User: The target is an ArsR family transcriptional regulator from Halobacteria, and the binder is a nanobody.

Target sequence: MSASDAEAVNDDPSIDRWERVRDLPPSAKLVAKVLEYEETLSQSELAEETLLPPRTVRYALTRLEEADAVESRFSFTDARKRLYTLAL

Starting nanobody: QVQLQESGGGSVQAGGSLKLSCAASGRPLSELVIGWFRQAPGQDREFVATIFWGQFAFYADSVKGRFTISRDNAKNTGYLQMNSLKPEDTAVYYCAARLPRRTNSGGSSRYWGQGTQVTVSS

Predicted complex (target, then binder):
């Protein structure tokens, strides 16, 4: 999808939200979409939900963080566990 | 409570095509994440492709552009179309399925098929 095709037809903030991930790898788009549906998940839970290899999920999350498309925090129940949430 | 039955494996010459099927029972396919894995002799099981819900698909680099994962919810069946096959694609191919966490709260529910052999001769 080119930027010119998306810009004027729909002023919906959700379309503008997703522009930040448009050029990211397919794995990052999949992870972002899973987070939209599931809300908050750890890296291991994302690997389970997507059936993707763990290193592919880690790479996807790195790319999403670089694009400011996700945010993370440590879990209440396990402070070593990072939880990711869509920040679009 | 989900059963997966694979079919469509066989022998083919390099450059050929095969289409694998994964028939699911016990739950509607629309509720499942479907994936394909493969295992060559003496190697660990390797990720091939996954399709989340309807159309979100992701592929291992080694098969991207040659393989297509899809699903037909009306037939409760997932598919892996394999084109331009190479000898290194020789492996047992396994269908896997998983219930999303929202559908199956609190549990890990991953299901595997029995595997189907794909042999690609040079």
């Amino acid at each position: 999808m080119s930027a010119s095709d998306a810009e004027a037809v729909n002023d919906d903030p959700s379309i503008d939200r997703w522009e930040r991930v448009r050029d990211l790898p397919p794995s990052a788009k999949l992870v972002a979409k899973v987070l939209e549906y599931e809300e908050t998940l750890s890296q291991s839970e994302l690997a389970e939900e997507t059936l993707l290899p763990p290193r592919t999920v880690r790479y996807a999350l790195t790319r999403l963080e670089e694009a400011d498309a996700v945010e993370s925090r440590f879990s209440f129940t396990d402070a070593r566990k990072r939880l990711y949430t869509l920040a679009l | 409570q989900v059963q997966l039955q694979e079919s469509g494996g066989g022998s083919v010459q390099a450059g050929g095509s095969l289409k694998l099927s994964c028939a699911a029972s016990g739950r509607p396919l629309s509720e499942l994440v479907i994936g394909w894995f493969r295992q060559a002799p003496g190697q660990d099981r390797e990720f091939v492709a996954t399709i989340f819900w309807g159309q979100f698909a992701f592929y291992a680099d080694s098969v991207k552009g040659r393989f297509t994962i899809s699903r037909d919810n009306a037939k409760n069946t997932g598919y892996l179309q394999m084109n331009s096959l190479k000898p290194e694609d020789t492996a047992v191919y396994y269908c896997a399925a998983r219930l999303p966490r929202r559908t199956n709260s609190g549990g890990s529910s991953r299901y595997w098929g029995q595997g189907t052999q794909v042999t690609v001769s040079s």

How does this design sit on the target?

Reply: It covers a largely helical surface. With residues numbered sequentially, rather than by an antibody scheme, the binder's CDR2 aromatics F52, W53, F56 and F58 lie along target residues from P26 to Y37. Binder V33, F47 and T50 meet the target's L51–P53 loop, while CDR3 arginines R98, R101 and R102 face target glutamates. The structures and the effect of every swap come from computational prediction, not measurement.

User: True or false: with A96K+T103G, the nanobody is predicted to bind less well than the starting design.

Reply: True, it is predicted to bind less well, so the start remains the parent sequence. In CDR3, A96 grazes target L51 and T103 grazes target Y37. The variant has no reliable pose, so contacts cannot explain the loss.

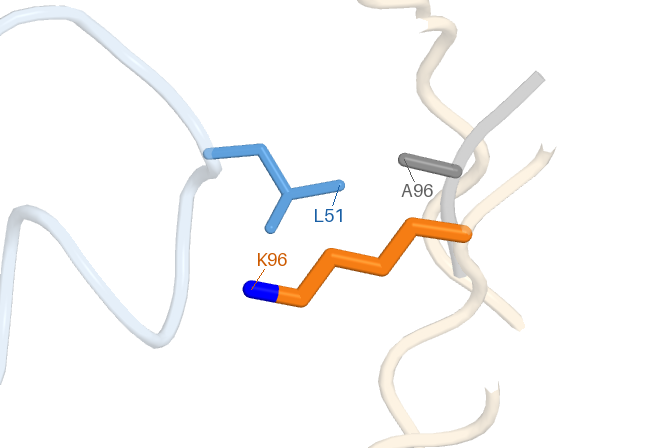
A96K beside target L51, with the old side chain gray, the new one orange and the target blue. Only one of the repeated predictions is pictured each time, with dashes for its possible hydrogen bonds; only those that persist from model to model count as bonds in the text.

User: In which direction does R102H push binding?

Reply: Nowhere; predicted binding stays about the same, and the parent sequence stands. Binder R102 forms a salt bridge with target E39 and hydrogen bonds with Y37 and E38. The histidine variant cannot be placed with confidence, but the outcome suggests arginine is dispensable here.

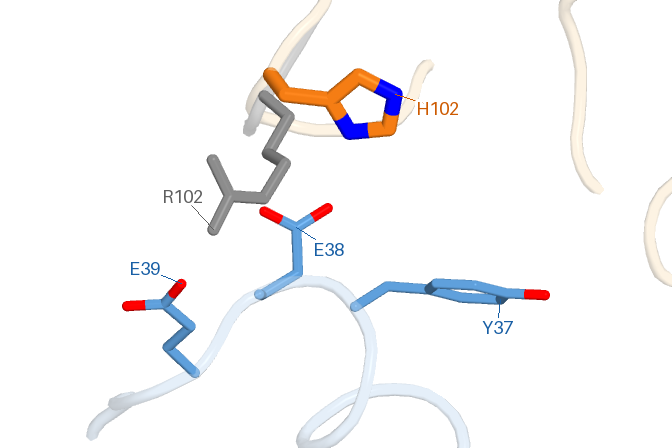
R102H with target Y37, E38 and E39.

User: What is your best estimate: does R98K strengthen, weaken or preserve binding?

Reply: It strengthens binding, by this prediction, and joins the parent sequence. In CDR3, R98 forms salt bridges with target E48 and E49. Lysine keeps the E49 bridge, lies against both glutamates and adds contact with target L51, giving up the bridge and backbone hydrogen bond to E48. Its slimmer tip may better suit this boundary between acidic and hydrophobic surfaces.

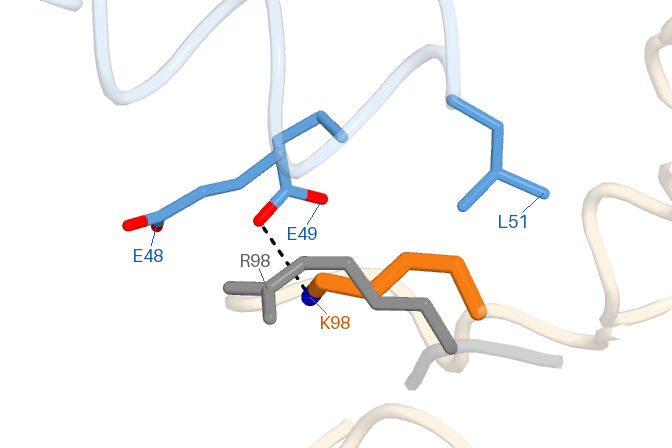
R98K with target E48, E49 and L51.

User: In deciding what to keep, should we expect W53Y+R101V to bind worse than the parent sequence?

Reply: Yes, it is predicted to bind worse and is dropped. Binder W53 rests on target Y37, while R101 pairs with target E45. Valine cannot supply that charge, a plausible cost, but the variant's pose is uncertain and neither swap is isolated.

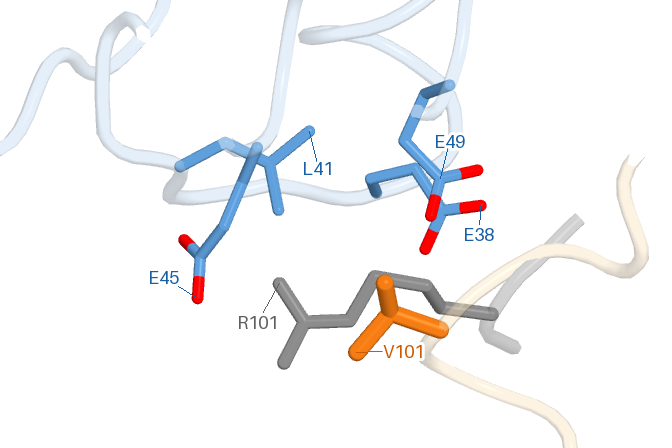
R101V with target E38, L41, E45 and E49.

User: Is G35F+F58H expected to increase affinity?

Reply: No; a decrease is expected. In CDR1, G35 only brushes target L51, whereas phenylalanine presses against target T50 and L51. Binder position 58 trades target S27, L52 and T56 for L30. The nanobody shifts, gaining other contacts with L51 but losing its hydrogen bond to target T50 and its contact with P53. Bulk at 35 may push it out of place.

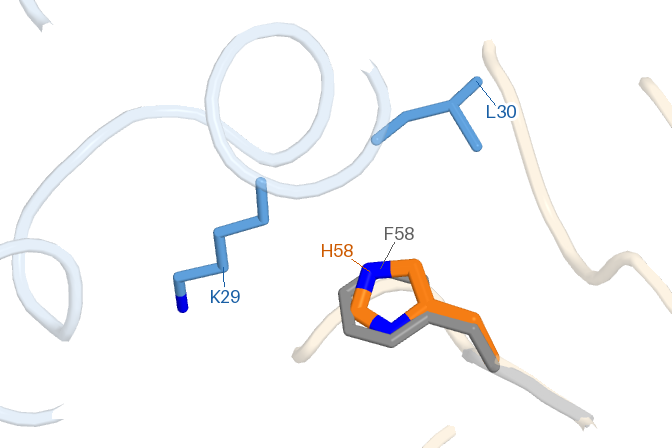
F58H near target K29 and L30, with the old binder laid onto the new pose.

User: How should G35S+P100Y rank against the parent sequence?

Reply: Far below it in predicted binding. Binder G35 sits at the edge of target L51, and P100 in CDR3 leans on target Y37. Replacing a rigid proline with a large tyrosine could reshape the loop, though no dependable pose shows which swap matters.

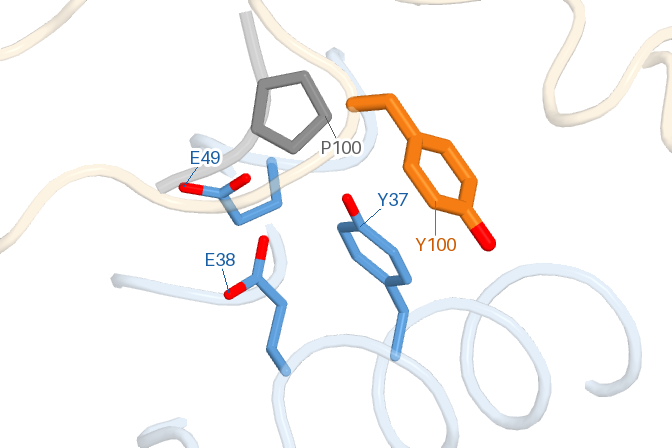
P100Y laid onto the earlier design's pose, with target Y37, E38 and E49.

User: True or false: with W53I+G107S, the nanobody no longer binds as well as the parent sequence.

Reply: False; it is predicted to bind better, and both swaps carry forward. Isoleucine keeps tryptophan's contact with target Y37, while CDR3 position 107 has no consistent partner before or after. Binder F37, F52 and F56 gain contacts with target L51, Y37 and K33, respectively. A smaller residue at 53 may let them settle closer, although serine could also contribute.

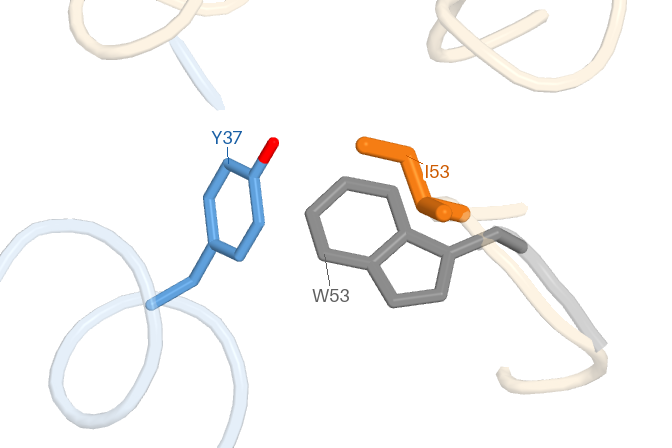
W53I beside target Y37.

User: In which direction does T50W+S108N push binding?

Reply: Sharply downward, in the prediction. In CDR2, binder T50 hydrogen-bonds to the backbone of target T50 and touches L52; binder S108 merely skims target E48. Tryptophan removes the hydroxyl and probably overfills the space, but that remains an inference from paired swaps without a reliable pose.

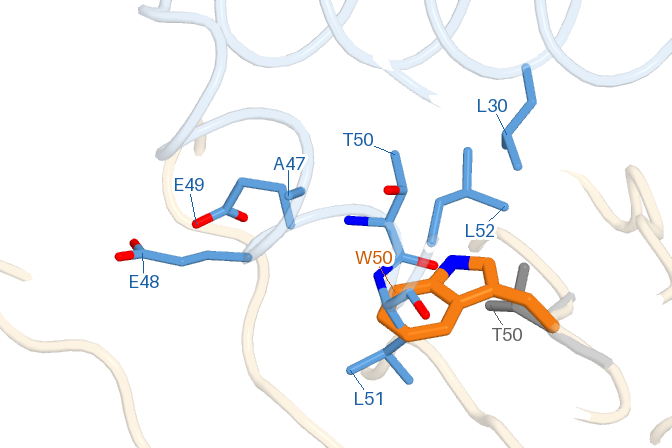
T50W laid onto the earlier design's pose, with target L30 and A47 through L52.

User: Would you estimate that V33F+S108K strengthens, weakens or preserves binding?

Reply: It greatly weakens predicted binding. In CDR1, V33 meets target L51, but phenylalanine lies against target E49 instead, exchanging a hydrophobic partner for a charged one. Binder K108 finds no steady partner, and R101 loses a salt bridge to target E48. The ring may be too large here, though the lysine cannot be cleared of blame.

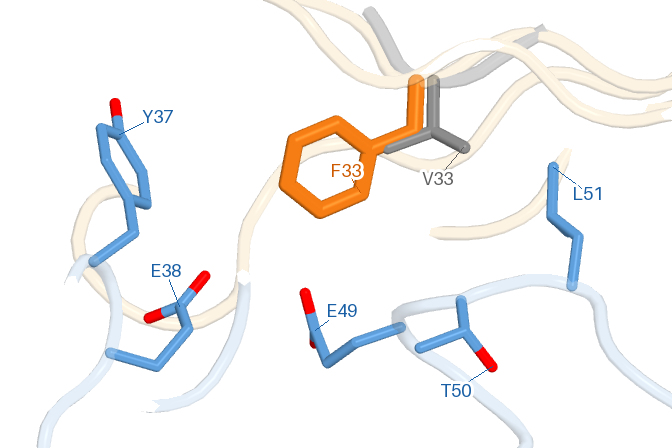
V33F with target Y37, E38, E49, T50 and L51.

User: Should I53T+R101E bind worse than the parent sequence?

Reply: Yes, far worse, according to the prediction. Threonine at binder 53 loses contact with target Y37. Glutamate at 101 retains the backbone hydrogen bonds to target E38 and E49, but loses the E48 salt bridge and puts negative charge beside E49. Repulsion and lost packing may both contribute.

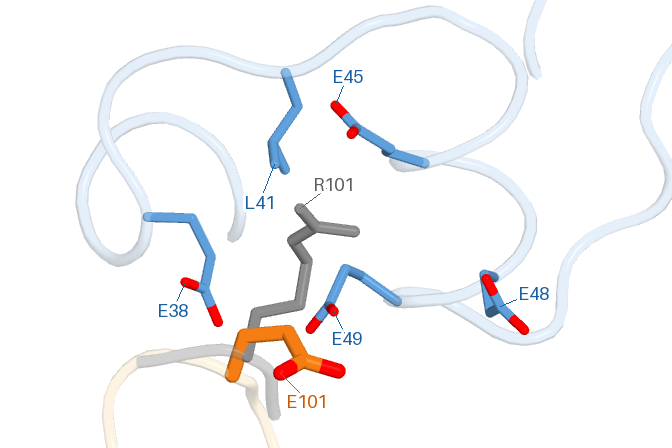
R101E with target E38, L41, E45, E48 and E49.

User: Is F58A expected to increase affinity?

Reply: Yes, an increase is expected, and the swap enters the parent sequence. Binder F58 touches target P26, S27, L52 and T56, while alanine reaches only S27. These contacts do not explain the gain. Perhaps the ring fits awkwardly despite touching more of the target.

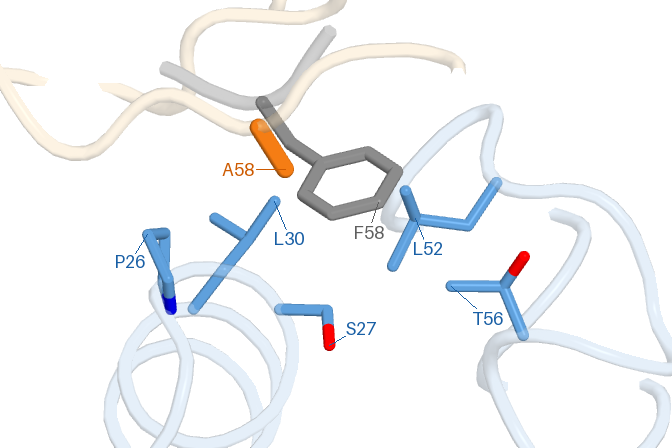
F58A with target P26, S27, L30, L52 and T56.

User: How should A57T rank against the parent sequence?

Reply: About level in predicted binding, so alanine stays. Either residue at this CDR2 position only grazes target P26, which suggests threonine's extra atoms have little to engage.

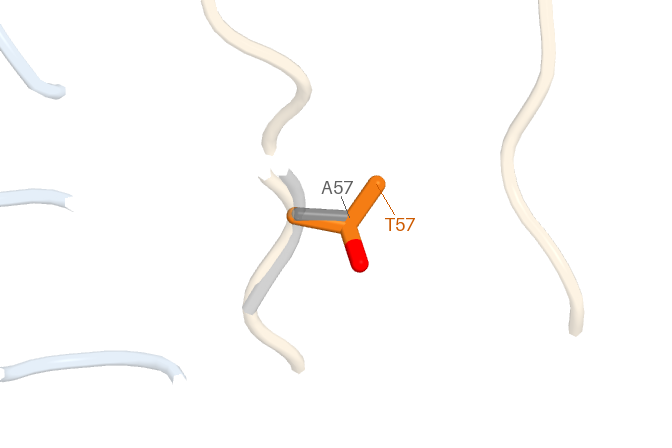
A57T, with no target residue close enough to be drawn.

User: True or false: with R101Y+R102M, the nanobody no longer binds as well as the parent sequence.

Reply: True, it is predicted to bind far less well. Binder position 101 loses its salt bridges to target E45, E48 and E49, retaining only a backbone hydrogen bond to E49. Methionine at 102 gives up the bridge to target E39 and just brushes Y37 and E38. Neutralizing both positions probably leaves CDR3 poorly matched to this acidic patch.

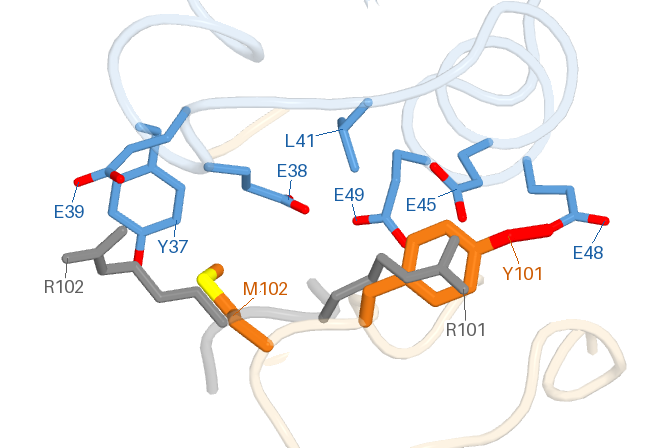
R101Y+R102M with target Y37, E38, E39, L41, E45, E48 and E49.

User: In which direction does V33T+L99I push binding?

Reply: Upward, as modelled, and both swaps are kept. Threonine, similar to valine in size and branching, preserves the contact with target L51. In CDR3, L99 has no stable partner, while isoleucine just reaches target E49. Binder R101 loses its bridge to target E48 and its packing against E49, so the contacts offer no clear reason for the gain.

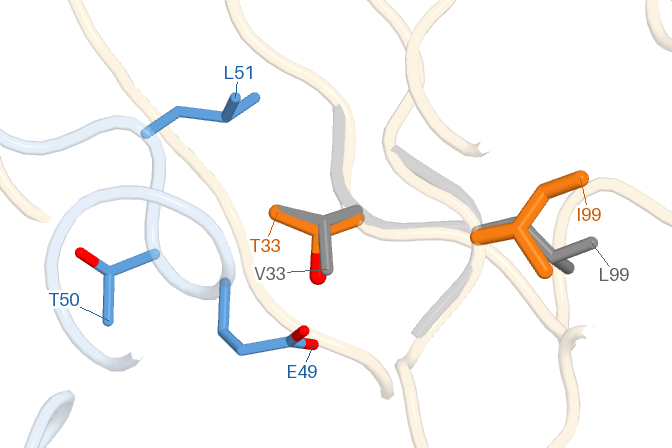
V33T+L99I with target E49, T50 and L51.

User: By your best estimate, does F52P+R110K strengthen, weaken or preserve binding?

Reply: It weakens binding, by this prediction. Binder F52 spreads across K33, V34 and Y37 on a target helix, whereas proline meets only L30. In CDR3, K110 sits more firmly against target L51 than arginine does. Losing the broad aromatic face is a likely cost, although the swaps are not separated.

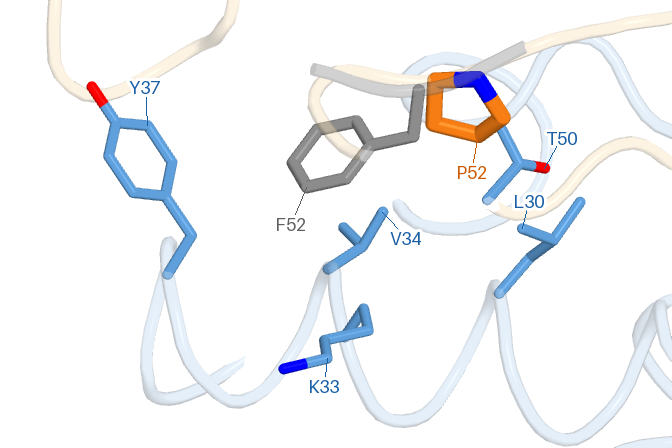
F52P with target L30, K33, V34, Y37 and T50.

User: For choosing what to keep, should R101W bind worse than the parent sequence?

Reply: Yes, it is expected to bind worse, so arginine stays. Tryptophan preserves the backbone hydrogen bonds to target E38 and E49 and the packing against L41, but loses the E45 salt bridge. This lone swap points to positive charge as the useful feature, consistent with the variants carrying valine, glutamate or tyrosine here.

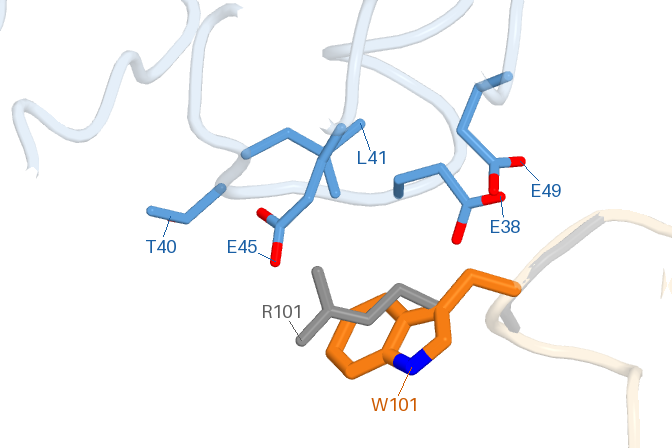
R101W with target E38, T40, L41, E45 and E49.

User: Which design is best overall?

Reply: The one carrying V33T+W53I+F58A+R98K+L99I+G107S. It is predicted to bind far better than the start, and its interface is modelled with confidence.

Final sequence: QVQLQESGGGSVQAGGSLKLSCAASGRPLSELTIGWFRQAPGQDREFVATIFIGQFAAYADSVKGRFTISRDNAKNTGYLQMNSLKPEDTAVYYCAAKIPRRTNSGSSSRYWGQGTQVTVSS

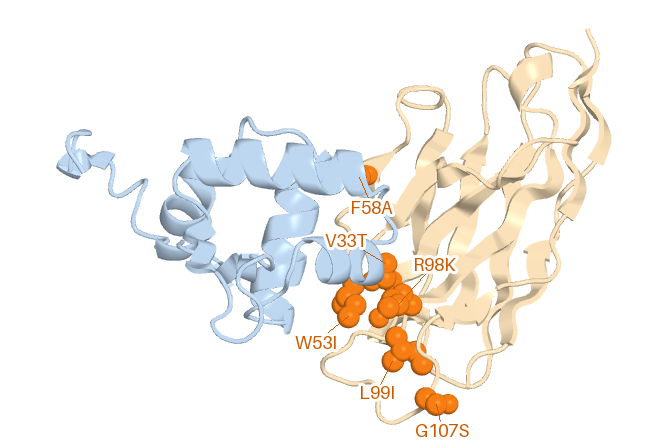
The final complex, with the target pale blue, the binder pale orange and side chains that differ from the start as orange spheres.

User: What does this target want from a binder?

Reply: The predictions favor positive charge in CDR3, with lysine at 98 against target E49 and arginine at 101 against target E45. Binder R102 pairs with target E39 but appears more replaceable.

Around the target's L51–P53 loop, they favor compact binder residues: threonine or valine at 33 and a hydrogen-bonding threonine at 50, supported by framework F37 and F47. Along the target helix bearing K33 and Y37, binder F52, I53, F56 and P100 provide hydrophobic cover, while alanine does better than phenylalanine at 58.

The clearest thing to avoid is removing or reversing the charge at binder 101. The predictions also disfavor large aromatics at 33, 35, 50 and 100, and proline at 52, though those warnings rest on paired swaps.